Engineer: The target is a YCII-related domain-containing protein from Streptococcus: MLYLYLMTNKNELTEQLIKDNVEHLKQLDAENKLVLCGSLHDYPGDMVVFNEDCYDQAILIAESDPFIHSGCKTHELRCLEVANQDNHYLL

The starting design is a 63-residue minibinder: GSALSAAERLALAYFGMEGGKFELRKALLQAMEEGADSEEIARLLKAYNIFQRLFTEEWEKRQ

A model of the two together, with the target as the first chain:
């Protein structure tokens, strides 16, 4: 399953929070879960897209993001049904 | 006073360029990873937080 969380800026960030967020993302990448992440061009926030099969684990992953855990950003978690050539959805 | 701080000038420079949020955050992350001096990191961090505030304020005006 593909999940995403959209973060919205709320409070100022500290150096430690930025370091911790980078480590969170590196951990997801090391587990081969990170698909992409970035700051939104037209919205005051960021998005993280990741693979996870379990909804409860996806919640825990999002809530463990230091930006979310600290309350410096709010978030919304969504599950995406992937449409691509490999799953024949794009016939 | 009325003069802009170094961090404010830096934030405004990035605010006026295409992809400025990405470039400013990238500069900050690179400085932290490379072990730049603490004053440079602090200036970049303050500029990033000023940028984020300005971005949010402009976005809110368009809503």

Where do they meet?

Analyst: All structures and binding outcomes here are computed predictions, not measurements. The binder's second and third helices lie across a target helix bearing E15, I18, K19 and V22, and the preceding loop, E12 to T14. They also reach the target's stretch from S39 to D46, which includes a loop carrying H41, Y43 and P44.

Engineer: Each step starts from the best design so far, the baseline. Binder L45, in helix 3, rests against target T14 and E15. Is any binding penalty predicted for L45->I?

Analyst: None, and no bonus either, so leucine stays. Isoleucine keeps target E15 but loses T14, while binder Q52 gains a hydrogen bond to target N9. A similarly sized aliphatic group seems an adequate substitute.

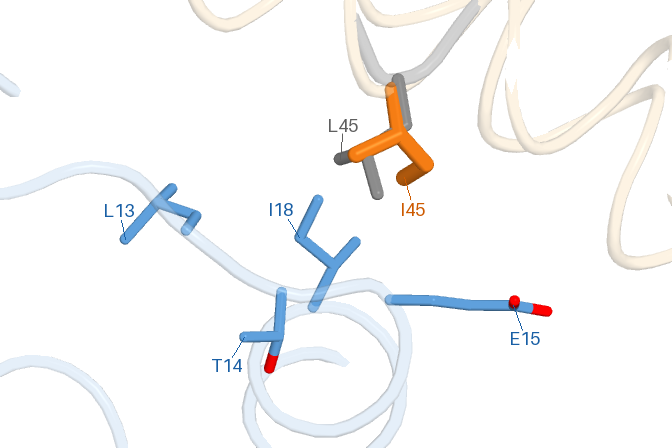
L45->I beside target L13, T14, E15 and I18, with the old side chain gray, the new one orange and target residues blue. Each close-up shows one of several predicted models, with close polar atoms joined by dashes; the description keeps to bonds found in a majority of the models.

Engineer: Binder N49, a turn further along, touches target E12 and hydrogen-bonds to the L13 backbone. Is the N49->L variant modelled as stronger or weaker than the baseline?

Analyst: Far weaker, and it is dropped. No reliable bound arrangement emerges. Leucine is close to asparagine in size, but its side chain cannot hydrogen-bond, which may leave the target's backbone without a partner.

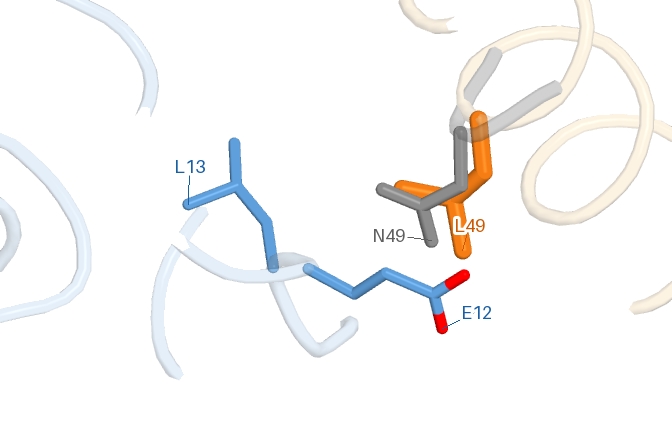
N49->L with target E12 and L13.

Engineer: Binder R25, in helix 2, forms a salt bridge with target D46. Say whether R25->Y raises predicted binding.

Analyst: It does, and this becomes the baseline. The salt bridge goes, and tyrosine lies against target I18. Covering that hydrophobic side chain probably pays more than a charge pair that competes with water.

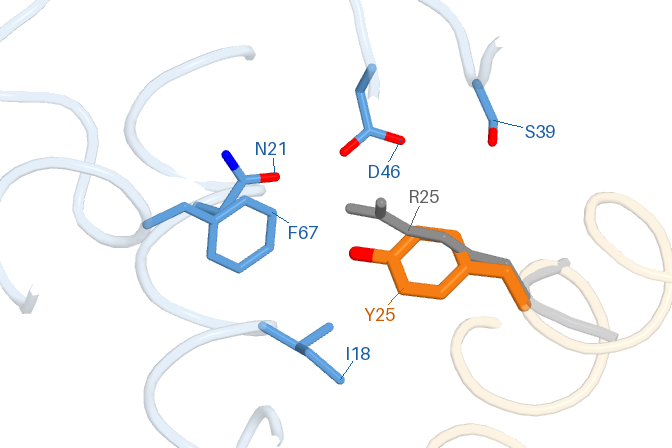
R25->Y among target I18, N21, S39, D46 and F67.

Engineer: Binder W59, late in helix 3, sits against target Y43 and P44 and now hydrogen-bonds to the D42 backbone. Any expected penalty from W59->Y?

Analyst: None, though no gain either, so tryptophan remains. Tyrosine loses the hydrogen bond but still covers target Y43 and P44, suggesting that an aromatic face matters more than that bond.

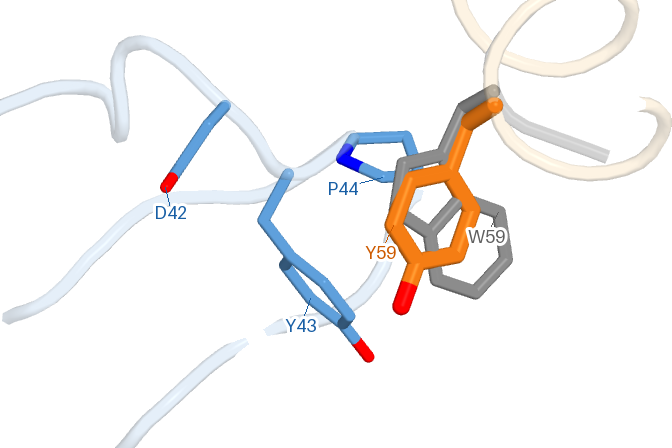
W59->Y next to target D42, Y43 and P44.

Engineer: Binder M32, in helix 2, nestles against target E15, I18 and K19. Which better describes M32->Y in the predictions, stronger or weaker?

Analyst: Much weaker, so methionine stays. Tyrosine reaches the same residues and binder Y48 picks up target L13, but binder I41 loses target E15. The contacts hardly explain so large a drop; perhaps a rigid ring fits less well than a flexible chain.

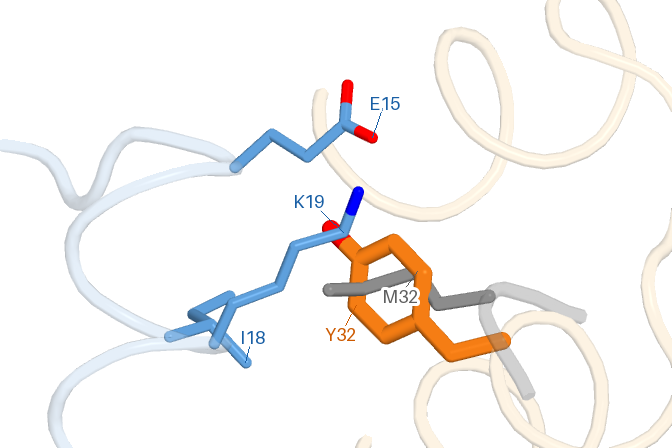
M32->Y against target E15, I18 and K19.

Engineer: Binder L28, in helix 2, only grazes target I18, while binder L45 meets target T14 and E15. Do L28->M and L45->Y together raise computed binding?

Analyst: No, they lower it sharply, and neither is kept. Methionine settles on target I18, and tyrosine holds only E15. Binder L29, N49 and T56 gain contacts, but binder Y25 leaves target I18 and binder K21 loses its bond to the target's Y43 backbone. Either change could be crowding its neighbours.

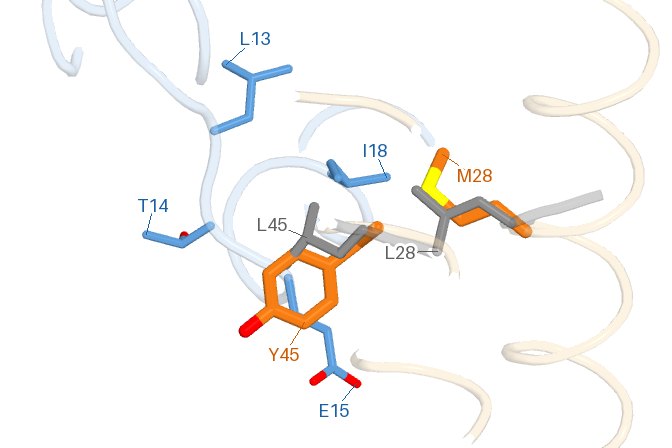
L45->Y and L28->M with target L13, T14, E15 and I18.

Engineer: Binder F22, in helix 2, has no consistent contact with the target. Does F22->Q carry a predicted binding cost?

Analyst: No cost and no benefit, so the baseline stands. Glutamine finds no lasting partner either, which probably explains why exchanging a ring for an amide matters so little in this design.

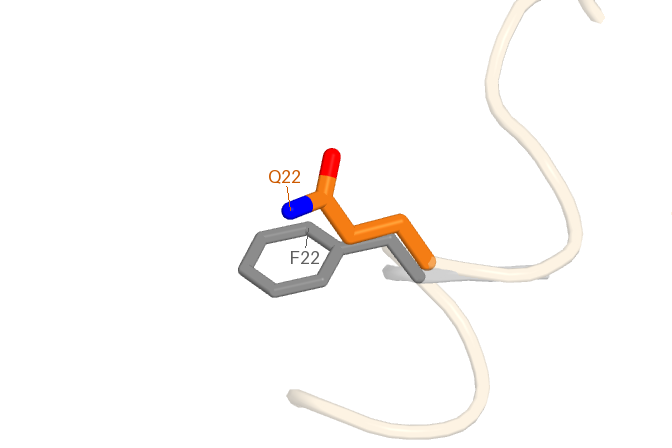
F22->Q, with no target residue near enough to draw.

Engineer: Binder K21, in helix 2, hydrogen-bonds to target S39 and the backbones of L40 and Y43. Binder N49 holds target E12 and the L13 backbone. With K21->I and N49->I, should we expect a stronger binder or a weaker one?

Analyst: A far weaker one, and both are discarded. The binder shifts: its I21 touches target S39, and its I49 touches target E12, L13, T14 and I18. Binder L45 and Y48 take over target I18 from binder Y25 and M32. Losing the original hydrogen bonds plausibly unsettles the alignment, though the blame cannot be divided.

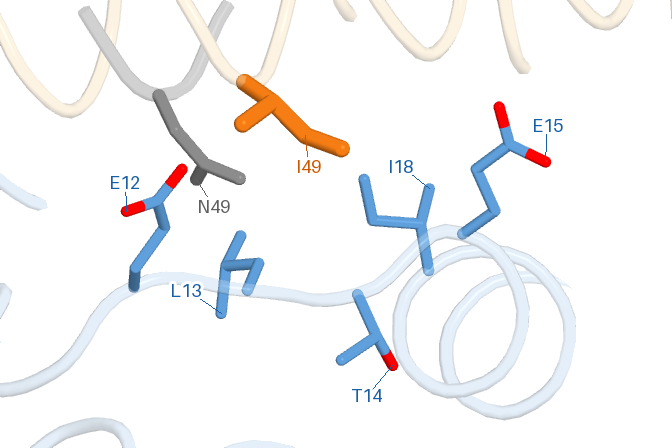
N49->I amid target E12, L13, T14, E15 and I18.

Engineer: Binder E18, in the loop before helix 2, just brushes target H41. Say whether E18->K improves modelled binding.

Analyst: It doesn't; binding is predicted to be flat, and glutamate stays. Lysine makes no stable contact, so the reversed charge probably faces solvent.

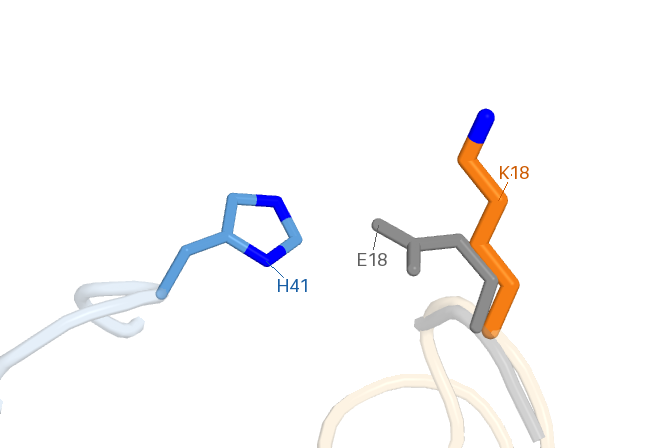
E18->K near target H41.

Engineer: Any predicted penalty from E18->Q, which neutralizes that same glutamate beside target H41?

Analyst: None, nor any bonus, so it isn't adopted. Glutamine has no regular target partner. A hydrogen bond appears between binder Q52 and target N9, again without evident benefit.

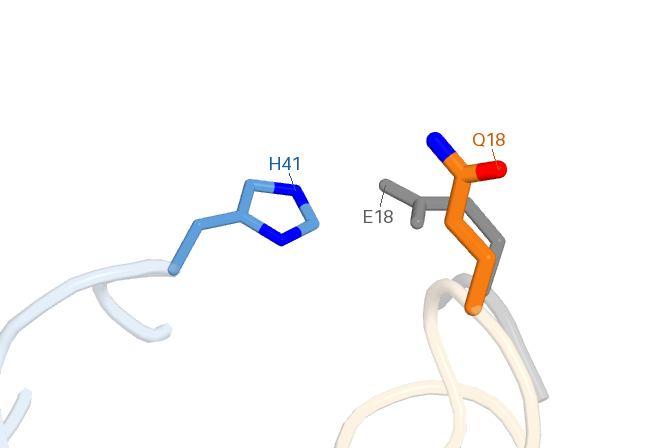
E18->Q near target H41.

Engineer: And E18->S, which shortens the side chain bordering target H41: stronger or weaker in the predictions?

Analyst: Neither; it comes out equivalent, and the baseline holds. Serine doesn't engage the target either. In this baseline, the position appears indifferent to charge and length.

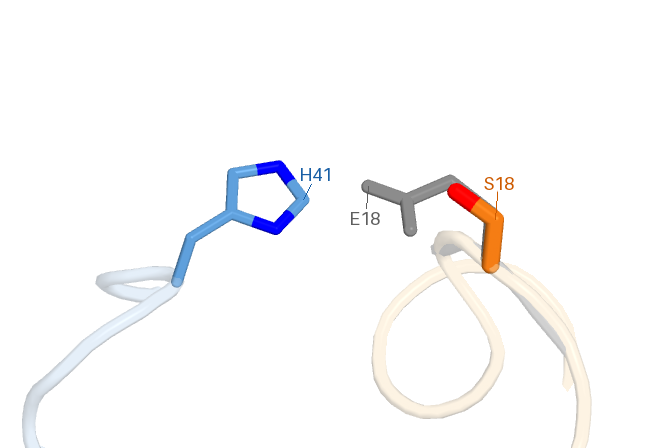
E18->S near target H41.

Engineer: Binder M32 covers target E15, I18 and K19, and binder L45 covers target T14 and E15. Tell me whether M32->F with L45->A raises expected binding.

Analyst: It lowers it greatly, so both are set aside. Phenylalanine trades target E15 for V22, and alanine keeps only E15. Binder L29 and N49 gain contacts, but binder Y25 loses target I18. The ring may fit poorly, as tyrosine seems to, and alanine may leave a gap; their effects aren't separated here.

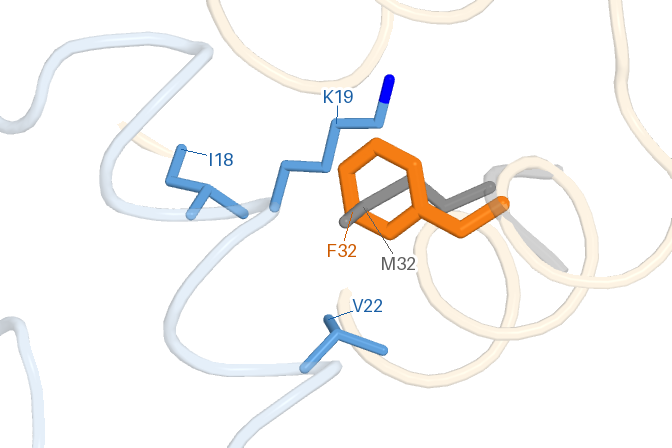
M32->F with target I18, K19 and V22, the old binder laid onto the new pose.

Engineer: Binder L29, in helix 2, skims target I18 and V22, while binder N49 meets target E12 and the L13 backbone. Any computed penalty from L29->M plus N49->Y?

Analyst: Yes, a large one, and neither carries forward. Methionine contacts target I18, while tyrosine lies on target N11 and E12 without the backbone bond. Binder K21 also loses its bond to target Y43. Removing asparagine is a plausible cause, given N49->L, but methionine may contribute.

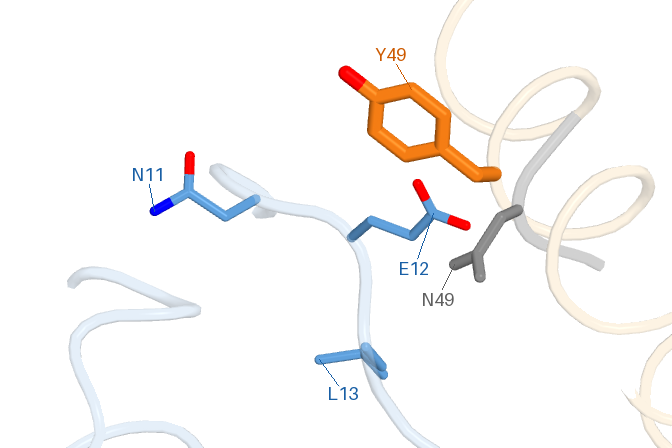
N49->Y beside target N11, E12 and L13.

Engineer: Binder Q52, in helix 3, makes only glancing contact with target N9. Does Q52->H give a stronger or a weaker predicted binder?

Analyst: A weaker one, so it is passed over. Histidine both presses against target N9 and hydrogen-bonds to it, and binder T56 gains target P44. These added contacts don't explain the decline.

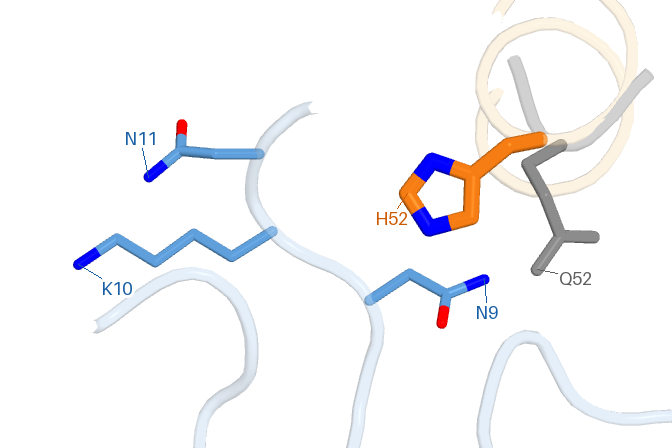
Q52->H with target N9, K10 and N11.

Engineer: Back to binder L29, at the fringe of target I18 and V22. Say whether L29->K raises predicted affinity.

Analyst: It doesn't; it lowers it, and leucine is retained. Lysine does reach target I18, but bringing a charge close to that hydrophobic surface may cost more than the contact returns.

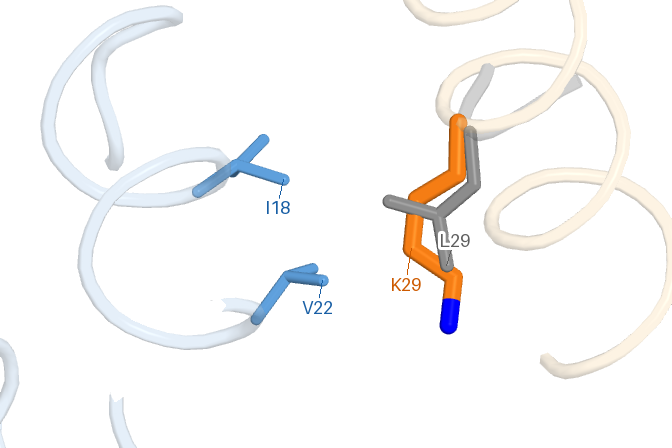
L29->K facing target I18 and V22.

Engineer: Its neighbour, binder L28, has only light contact with target I18. Is a binding penalty expected from L28->F?

Analyst: Yes, a heavy one, so the baseline is unchanged. The ring lands on target E15 and I18, and binder F55 gains target H41, but binder M32 loses I18. Phenylalanine probably intrudes on space that methionine uses better.

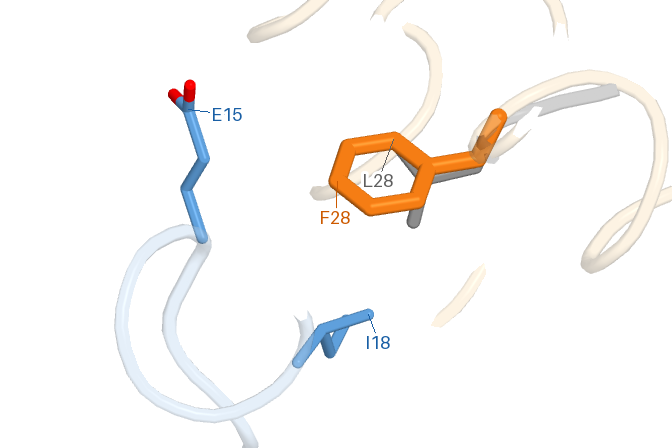
L28->F against target E15 and I18.

Engineer: Binder K21 bonds to target S39 and the L40 and Y43 backbones, and binder Q52 scarcely reaches target N9. Which describes the prediction for K21->A with Q52->M, stronger or weaker?

Analyst: Stronger, and both enter the baseline. Alanine has no persistent contact, while methionine spans target N9 and P44. Binder E18 now touches and hydrogen-bonds to target H41, and binder F22 meets target S39, although binder W59 loses its bond to the target's D42 backbone. Removing lysine may let neighbours approach while methionine adds nonpolar contact, but neither change is tested alone.

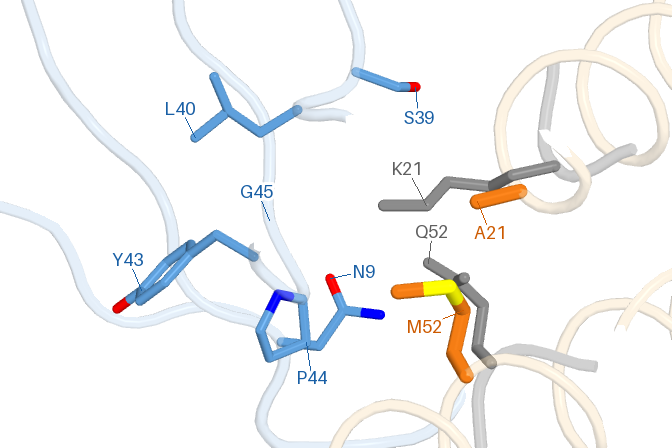
K21->A and Q52->M among target N9, S39, L40, Y43, P44 and G45.

Engineer: With binder E18 bonded to target H41, and binder L45 on target T14 and E15, do E18->D and L45->K raise modelled binding?

Analyst: No, it falls steeply, and both are rejected. The binder can't be placed with confidence, so there are no contacts to interpret. Aspartate may be too short for target H41, or lysine may suit a packing position poorly, even beside acidic E15.

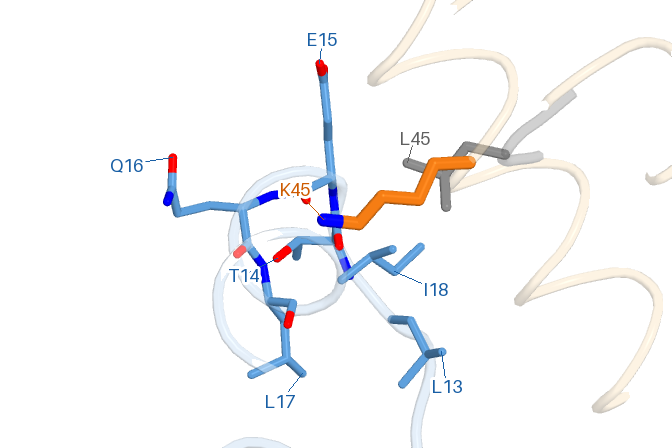
L45->K with target L13 through I18, the variant laid onto the earlier design's pose.

Engineer: Binder N49 still meets target E12 and the L13 backbone, and binder W59 lies over target Y43 and P44. Any predicted penalty from N49->I with W59->K?

Analyst: Yes, a severe one, so neither is taken up. Again no trustworthy placement emerges. The pair removes both a hydrogen-bonding amide and an aromatic face, and either loss could matter.

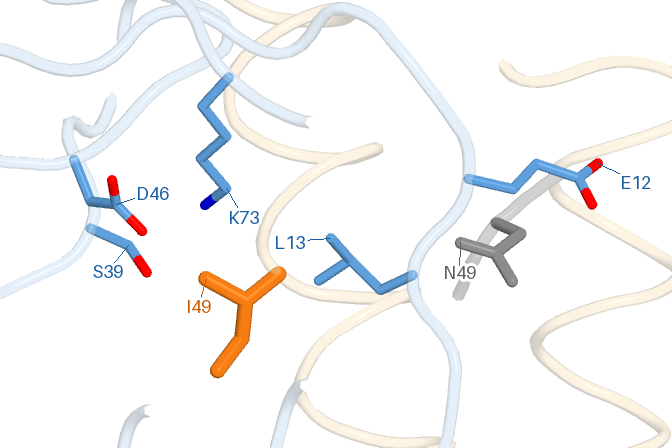
N49->I with target E12, L13, S39, D46 and K73, the variant laid onto the earlier design's pose.

Engineer: Which design comes out best overall?

Analyst: The one carrying R25->Y, K21->A and Q52->M. It is predicted to bind far better than the start, with a confidently modelled interface: GSALSAAERLALAYFGMEGGAFELYKALLQAMEEGADSEEIARLLKAYNIFMRLFTEEWEKRQ

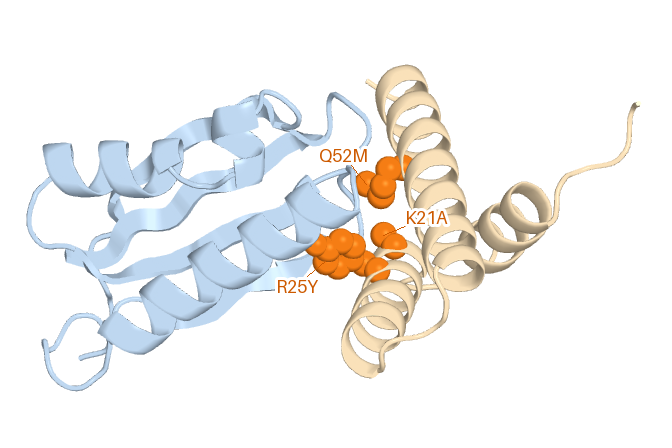
The whole final complex, with the target pale blue, the binder pale orange and side chains that differ from the start as orange spheres.

Engineer: So what does this target want from a binder?

Analyst: Along the target's helix, the predictions favor well-fitted hydrophobic contact: binder Y25 on target I18, flexible binder M32 across target E15, I18 and K19, and leucine or isoleucine at binder position 45. Binder I41 and Y48 add contact with target E15 and L13, respectively. The predictions also favor asparagine at binder position 49, bonded to the target's L13 backbone; every variant replacing it fares far worse.

Around target Y43 and P44, they favor the cover supplied by binder F55, T56 and W59, with tyrosine tolerated at 59. Small A21 paired with flexible, nonpolar M52 suits this side of the binder too. Binder E18 and F22 accept substitutions before that pair arrives, but afterwards engage target H41 and S39, so their tolerance may not carry over.

The changes to avoid in the binder are aromatic rings at 28 or 32, lysine at 29 and histidine at 52. Tyrosine, alanine and lysine at 45, and lysine at 59, are suspect, though seen only alongside other changes. Added contacts alone don't ensure better predicted binding, especially when they displace the side chains already covering target I18.